# Fitting a nanobody to a phosphorelay intermediate protein

The binder covers a mostly helical surface on a phosphorelay intermediate protein from Dikarya, where hydrophobic side chains lie alongside polar and acidic ones. All structures and binding outcomes here come from computer prediction, not from measurement.

Target sequence: MTTLESLPEDVIDIEVFGQLLEMDEEDEREFSQSLVWNYFEQAESTFASMDTALAEKNLQELSTLGHFLKGSSAAVGVIKVRDSCEAMQHYGKQFDADADSPIDEETALSKLTQRLSSVKEEYREAEKVLRTFFGA

Starting nanobody: DVQLQASGGGSVQAGGSLRLSCVASQNIFDFMALGWYRQVPGSQRERVALIVYLLTSYAGSVEGRFTISRDNAKNSIYLQMNNLKPEDSAVYYCRAFSGRSYWGQGTQVTVSS

In silico complex, binder last:
């Protein structure tokens, strides 16, 4: 049985994820696991929608999708995906939050292309960790 | 201190529908999790549905028939209950969680065959 404290703290926010686990009544993790699997479904569907929006150069939709997955990632405690989705939300609004400056459409699309590739890798890292935690 | 007021219970024939509401005294966006539980006298409180942001989870006995939702503007959570069965009869409690639990006083649901 994988313990909460054994989870990599740079991938999973232990405080947030631990609070999610507190909703289970026993050592059975039925509700917490169900919520995490729902997150996996939402994340993968969202990445597919982001691919489509990027191909259509639809910055507004990319911002909306980034905002949506940022919230779900924060709710589970998936740190890297949360942070990448926040950056993508701002790129879709033609803003680079790290540089604290506006960017043009071409730059925004370039940053979104790059970030979408890396967030999928960050997601697969978190997915593997969480599946191992639940013993799936 | 957080106050939760559950309502919408009542009596209905099997196959019918009810919609439960729970109004919070403060912004429900501030809670990590919101949910509905139910209890039959002499039994432990049973988890029915849970919502964490936009993620949902349901007890197997109600999946496909019940839907939890939230309306942050109205500080409310809802439980839409369709195709009700006599075994769904219970007192239904809403719960808000953020480090500790806050419970509503409950609303009675009675399903007659």
């Amino acid at each position: 049985m994988t313990t909460l404290e054994s989870l990599p703290e740079d991938v999973i926010d232990i405080e947030v994820f631990g609070q999610l686990l507190e909703m289970d009544e026993e050592d059975e993790r039925e509700f917490s696991q169900s919520l995490v699997w729902n997150y996996f479904e939402q994340a993968e569907s969202t990445f597919a929608s982001m691919d489509t929006a990027l191909a259509e150069k639809n910055l507004q939709e990319l911002s909306t999708l980034g905002h949506f997955l940022k919230g779900s990632s924060a709710a589970v405690g998936v740190i890297k995906v949360r942070d990448s989705c926040e950056a993508m939300q701002h790129y879709g609004k033609q803003f680079d939050a790290d540089a604290d400056s506006p960017i043009d459409e071409e730059t925004a699309l370039s940053k979104l292309t790059q970030r979408l590739s890396s967030v999928k890798e960050e997601y697969r890292e978190a997915e593997k960790v969480l599946r191992t935690f639940f013993g799936a | 201190d957080v106050q939760l007021q559950a309502s919408g219970g009542g009596s209905v024939q099997a196959g019918g529908s009810l919609r439960l509401s729970c109004v919070a005294s403060q912004n429900i966006f501030d809670f990590m999790a919101l949910g509905w539980y139910r209890q039959v006298p002499g039994s432990q409180r049973e988890r029915v549905a849970l919502i964490v942001y936009l993620l949902t989870s349901y007890a197997g006995s109600v999946e496909g028939r019940f839907t939890i939702s939230r309306d942050n503007a109205k500080n409310s959570i809802y439980l839409q209950m369709n195709n009700l069965k006599p075994e769904d009869s219970a007192v239904y409690y809403c719960r808000a969680f953020s480090g500790r639990s806050y419970w509503g006083q409950g609303t009675q649901v009675t399903v007659s065959s």

Residues are numbered sequentially along each chain, not by an antibody scheme. The nanobody's CDR2 loop supplies much of the starting interface, while CDR1, CDR3 and framework residue Arg47 gather around the target's Met23. Each variant is made from the current lead, initially this starting design.

## 1. Binder positions 55 and 56

What happens with tryptophan in place of Leu55 and leucine in place of Thr56, both in CDR2?

Prediction: The variant ranks lower and is dropped. Trp55 keeps leucine's contacts with target Asn38, Tyr39 and Gln42, hydrogen-bonds to Gln42 and reaches Leu35, Ser72 and Val76. However, binder positions 54, 56 and 57 lose their hydrogen bonds, suggesting that the added bulk displaces the loop.

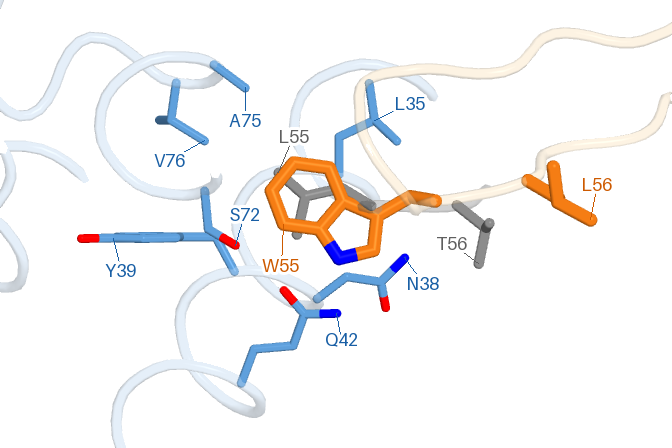
Tryptophan in place of Leu55 and leucine in place of Thr56 (old gray, new orange), with target residues including Asn38, Tyr39 and Gln42 in blue. The close-ups each come from a single predicted structure, whose polar contacts are dashed; the text follows the consensus of the predictions, so the two can differ.

## 2. Binder positions 55 and 58

How does CDR2 fare with glutamine in place of Leu55 and valine in place of Tyr58?

Prediction: Modelled affinity decreases sharply, so the lead stays. Leu55 rests against the target's Asn38, Tyr39 and Gln42, whereas Tyr58 only grazes its Phe31. The variant cannot be placed reliably, leaving its contacts unknown.

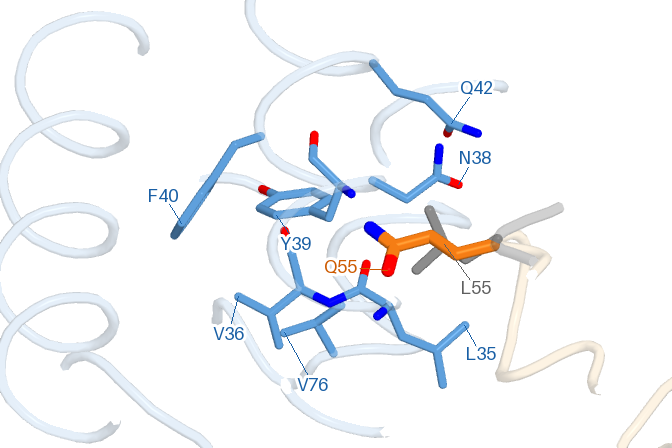
Glutamine in place of Leu55, overlaid on the earlier pose near target Asn38, Tyr39 and Gln42.

## 3. Binder positions 53 and 58

What follows from lysine in place of Tyr53 and histidine in place of Tyr58 in CDR2?

Prediction: The pair is predicted to impair binding and is discarded. Tyr53 lies against target Gly71 and Ser72; lysine meets Ala75 instead, and His58 finds no lasting partner. A flat ring may suit that patch of small residues better than a flexible, charged chain.

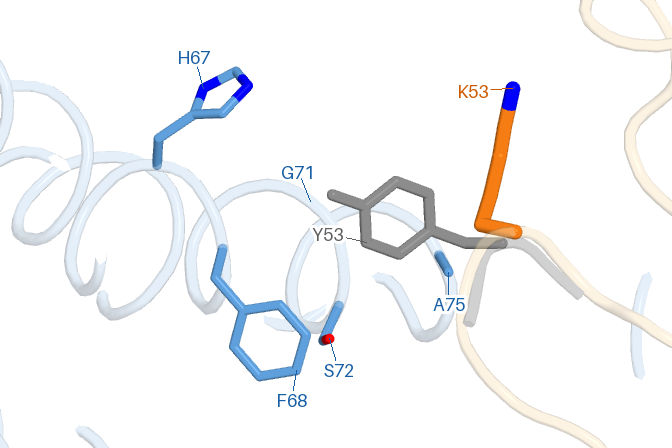
Lysine in place of Tyr53, beside target Gly71, Ser72 and Ala75.

## 4. Binder position 55

What does serine in place of Leu55 do alone?

Prediction: This variant ranks far lower, and leucine stays. No dependable binding arrangement emerges. The mutation isolates Leu55's importance, probably because a small polar group cannot replace its hydrophobic bulk against target Asn38, Tyr39 and Gln42.

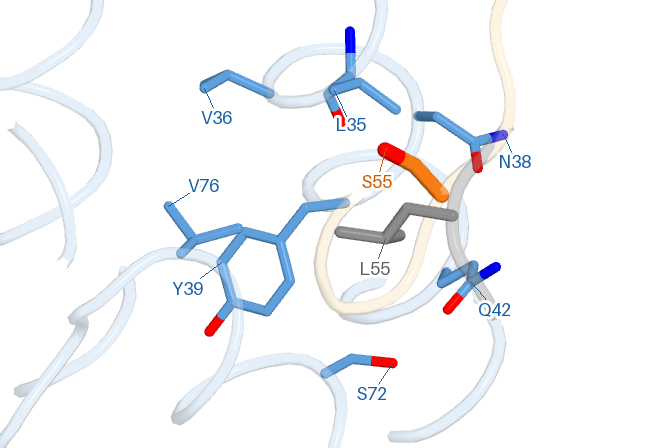
Serine in place of Leu55, overlaid on the earlier pose near target Asn38, Tyr39 and Gln42.

## 5. Binder position 57

How does isoleucine in place of Ser57 affect CDR2?

Prediction: The ranking is about the same, and the lead is retained. Isoleucine still touches target Phe31, Ser34 and Leu35 but lacks serine's hydrogen bond to Ser34. Changes elsewhere may cancel out: binder Met32 reaches target Val16, for example, while binder Leu54 loses its bond to target Gln42.

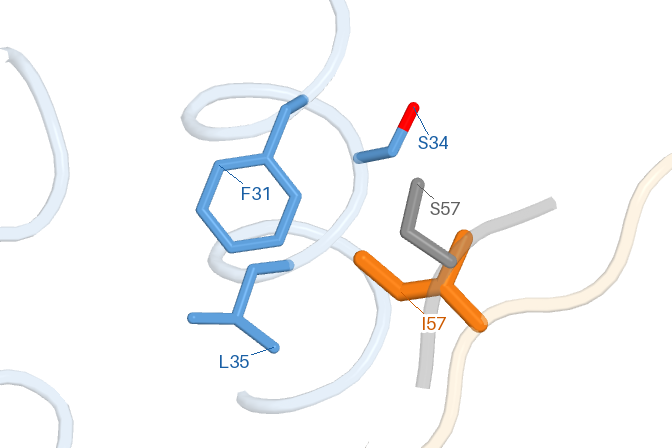
Isoleucine in place of Ser57, beside target Phe31, Ser34 and Leu35.

## 6. Binder positions 54 and 97

What about tryptophan in place of Leu54 in CDR2, with arginine in place of Phe97 in CDR3?

Prediction: Expected affinity holds roughly steady, and neither mutation is kept. Like leucine, Trp54 touches target Phe68 and hydrogen-bonds to Gln42 through its backbone, which may explain the tolerance. Arg97 trades contact with target Met23 for a hydrogen bond to the Glu22 backbone.

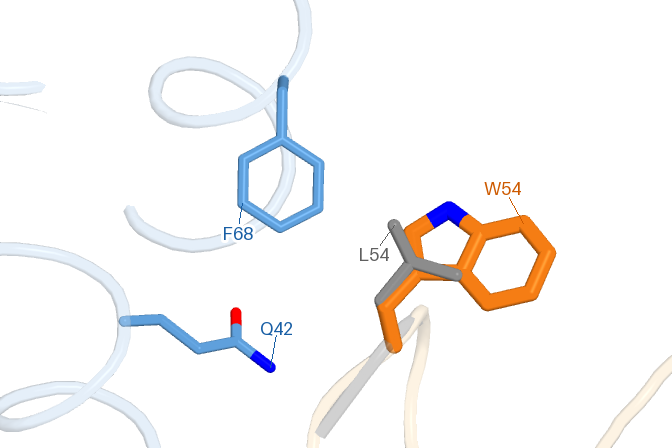
Tryptophan in place of Leu54, with target Gln42 and Phe68.

## 7. Binder position 57

Where does glutamine in place of Ser57 rank?

Prediction: It is about level with the current lead, which stays. Glutamine keeps contact with target Phe31 but gives up Ser34 and Leu35, while binder Leu55 picks up the latter. Serine's hydrogen bond again appears dispensable.

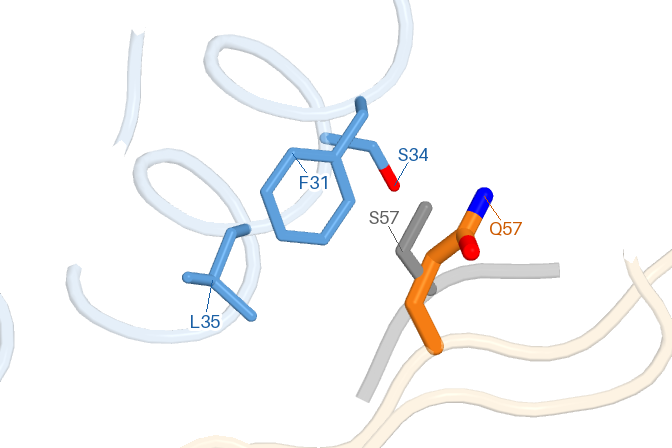
Glutamine in place of Ser57, near target Phe31, Ser34 and Leu35.

## 8. Binder positions 57 and 97

What results from alanine in place of Ser57 and tyrosine in place of Phe97?

Prediction: Computed affinity increases, making this the current lead. Ala57 sits against target Phe31, Ser34 and Leu35 without serine's hydrogen bond. Tyr97 preserves the ring contact with target Met23 and adds a hydrogen bond to Glu22. Either mutation, or both, could be responsible.

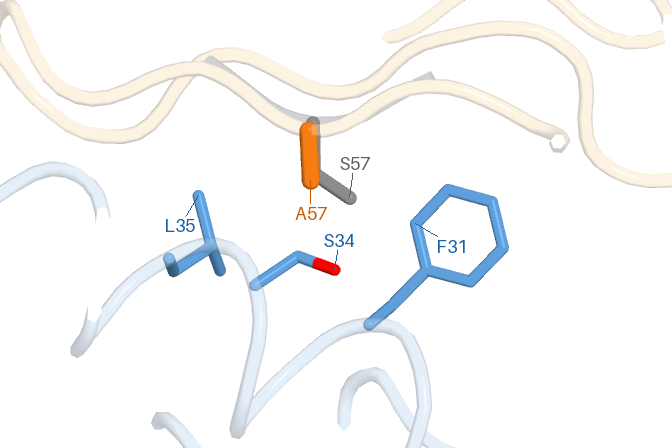
Alanine in place of Ser57, with target Phe31, Ser34 and Leu35.

## 9. Binder position 56

What is the effect of serine in place of Thr56?

Prediction: The ranking hardly moves, so threonine remains. Both residues hydrogen-bond to target Asn38 through their backbone, suggesting that threonine's extra methyl group contributes little.

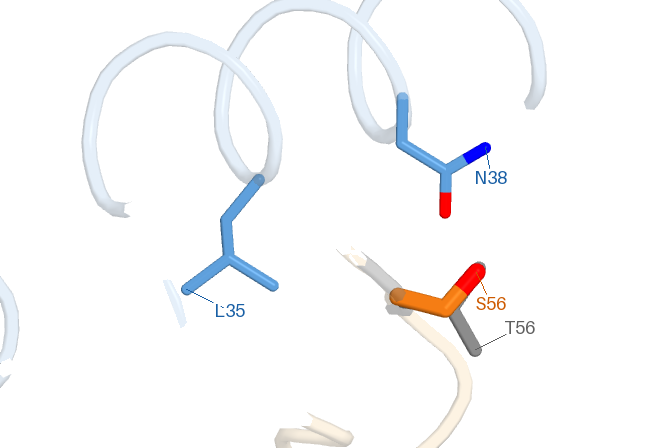
Serine in place of Thr56, beside target Leu35 and Asn38.

## 10. Binder positions 33 and 54

What happens with glycine in place of Ala33 in CDR1 and alanine in place of Leu54?

Prediction: The variant ranks higher and becomes the current lead. Gly33 nearly loses alanine's contact with target Met23, while Ala54 retains the Phe68 contact and the backbone bond to Gln42.

Elsewhere, binder Val52 now touches Met23, and binder Arg95 hydrogen-bonds to the Met23 backbone. Binder Arg47 leaves that backbone for a salt bridge with target Asp24. Smaller side chains may let the nanobody settle differently, though neither mutation is tested alone.

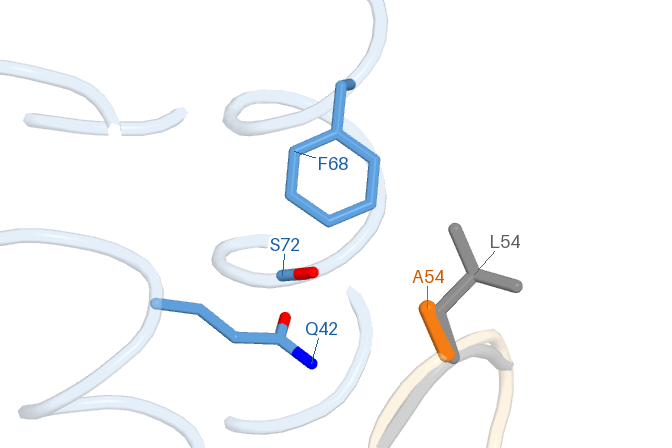
Alanine in place of Leu54, near target Gln42, Phe68 and Ser72.

## 11. Binder positions 55 and 57

How do histidine in place of Leu55 and phenylalanine in place of Ala57 fare?

Prediction: They are expected to impair binding severely and are dropped. In the lead, Leu55 meets target Asn38 and Tyr39, and Ala57 meets Phe31, Ser34 and Leu35. The variant yields no trustworthy complex for comparison, but losing leucine is a plausible cause, given variant 4.

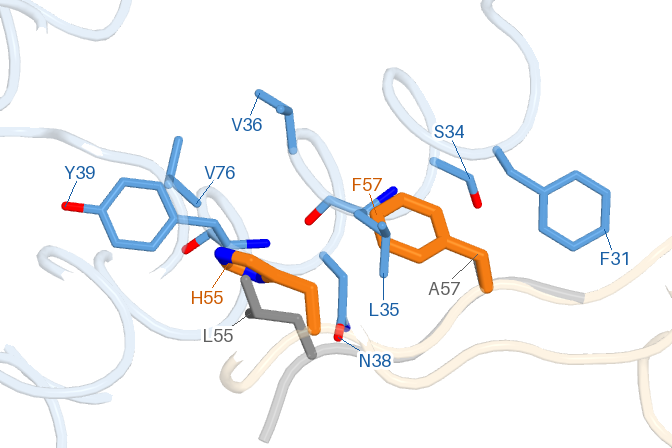
Histidine in place of Leu55 and phenylalanine in place of Ala57, overlaid on the earlier pose near target Phe31, Leu35 and Tyr39.

## 12. Binder positions 55 and 97

What about tyrosine in place of Leu55 and phenylalanine in place of Tyr97?

Prediction: Modelled affinity decreases greatly, and the lead stands. The variant's placement is too uncertain to assign contacts. Phe97 lacks the hydroxyl for bonding to target Glu22, but the starting design accommodates it, so suspicion falls on replacing Leu55 beside target Asn38 and Tyr39.

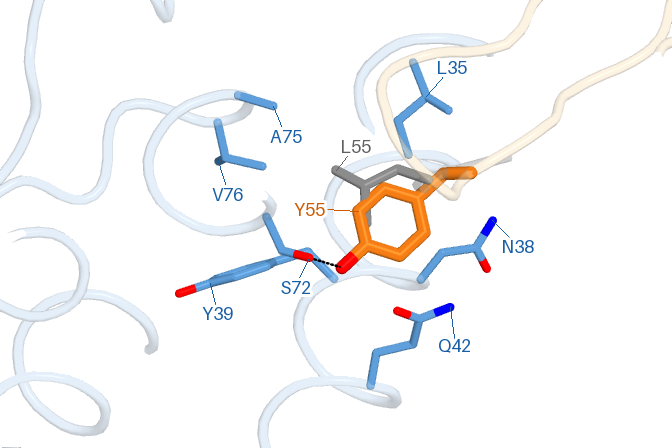
Tyrosine in place of Leu55, with target Asn38, Tyr39 and Gln42.

## 13. Binder positions 53 and 57

What does valine in place of both Tyr53 and Ala57 do?

Prediction: The variant ranks lower and is set aside. Val53 keeps target Gly71 but exchanges Ser72 for Ala75, Val57 keeps alanine's partners, and binder Val52 loses target Met23. As in variant 3, the missing ring may matter, though the second mutation clouds that reading.

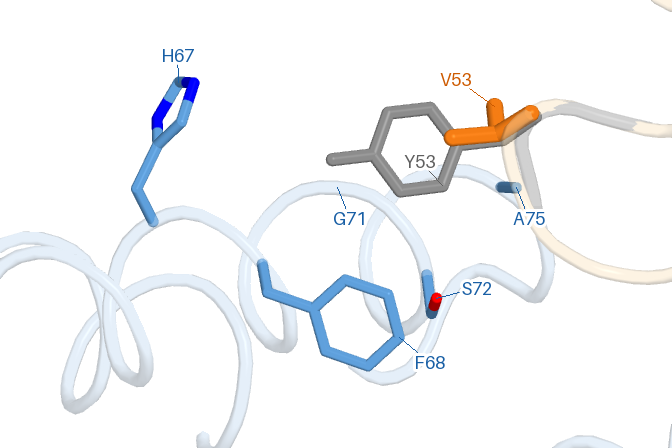
Valine in place of Tyr53, beside target Gly71, Ser72 and Ala75.

## 14. Binder positions 50 and 57

How does CDR2 respond to lysine in place of Leu50 and aspartate in place of Ala57?

Prediction: Computed affinity decreases steeply, so neither is kept. Lys50 still touches target Phe31 but swaps leucine's packing against Met23 for a hydrogen bond to its backbone and a salt bridge with Glu25. Asp57 hydrogen-bonds to target Ser34 and loses Leu35. Binder Arg47 moves its salt bridge from target Asp24 to Glu30. Stripping water from charges beside a hydrophobic patch probably costs more than the new bonds repay.

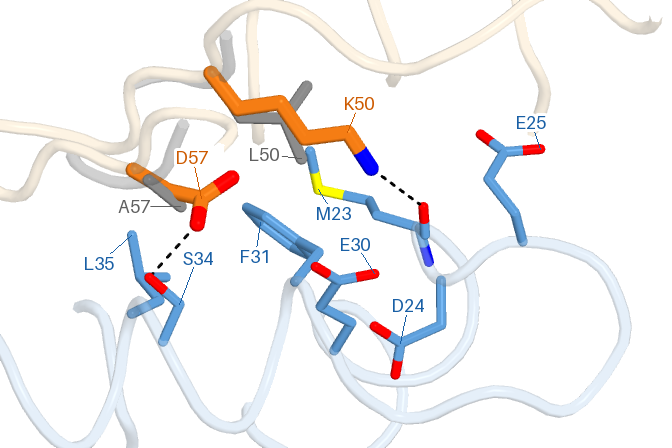
Lysine in place of Leu50 and aspartate in place of Ala57, near target Met23, Glu25, Phe31 and Ser34.

## 15. Binder position 52

What follows from methionine in place of Val52 in CDR2?

Prediction: The mutation is predicted to impair binding, so valine stays. Valine touches target Leu20, Met23 and Leu35; methionine keeps only Leu20 and extends to Ala75. A compact, branched side chain seems to fit this space better.

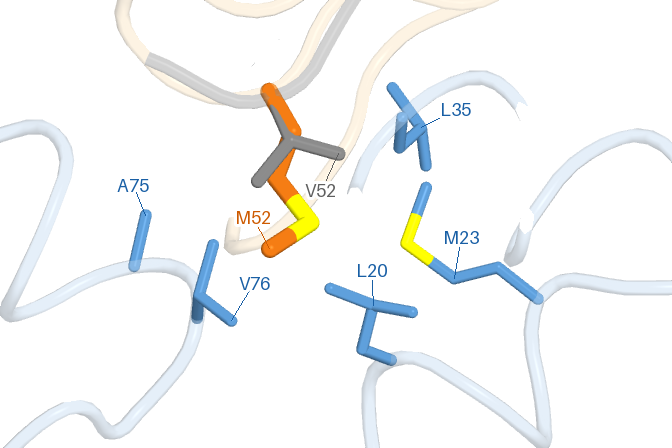
Methionine in place of Val52, among target Leu20, Met23, Leu35 and Ala75.

## 16. Binder position 32

What does phenylalanine in place of Met32 do in CDR1?

Prediction: It is predicted to improve binding and joins the lead. Phe32 keeps target Gln19 and Leu20 but loses Met23. Binder Arg47 gains a hydrogen bond to the target's Asp24 backbone, while binder Val52 loses target Leu20 and Leu35. A rigid ring may suit this helix face, but the contacts do not clearly explain the gain.

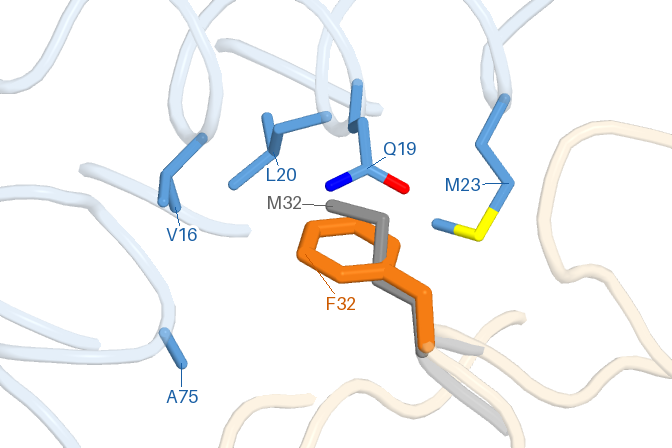
Phenylalanine in place of Met32, beside target Gln19, Leu20 and Met23.

## What this target wants

Variant 16 is the best overall, ranking far higher than the start, with a confidently predicted interface. It carries Phe32, Gly33, Ala54, Ala57 and Tyr97.

Final nanobody: DVQLQASGGGSVQAGGSLRLSCVASQNIFDFFGLGWYRQVPGSQRERVALIVYALTAYAGSVEGRFTISRDNAKNSIYLQMNNLKPEDSAVYYCRAYSGRSYWGQGTQVTVSS

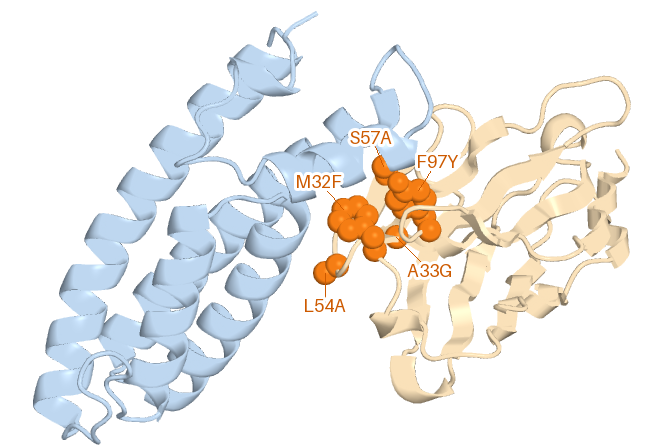
The final complex, with the target pale blue, the binder pale orange and side chains that differ from the start as orange spheres.

The predictions favor a largely hydrophobic CDR2: Leu55 against target Asn38 and Tyr39, Leu50 and compact Val52 against target Met23, and probably an aromatic ring at 53 over target Gly71 and Ser72. Binder positions 54 and 56 hydrogen-bond through their backbones and allow some side-chain variation. Alanine suits position 57, though serine, isoleucine and glutamine are tolerated too.

Outside CDR2, the favored design sets Phe32 against target Gln19 and Leu20, and Tyr97 against target Met23. Its Arg47 and Arg95 pair with the target's acidic Asp24 and Glu25.

Above all, the predictions argue against replacing Leu55, since every variant that does so ranks lower. They also discourage lengthening Val52 or placing charges at 50 and 57 together, even when new polar bonds appear.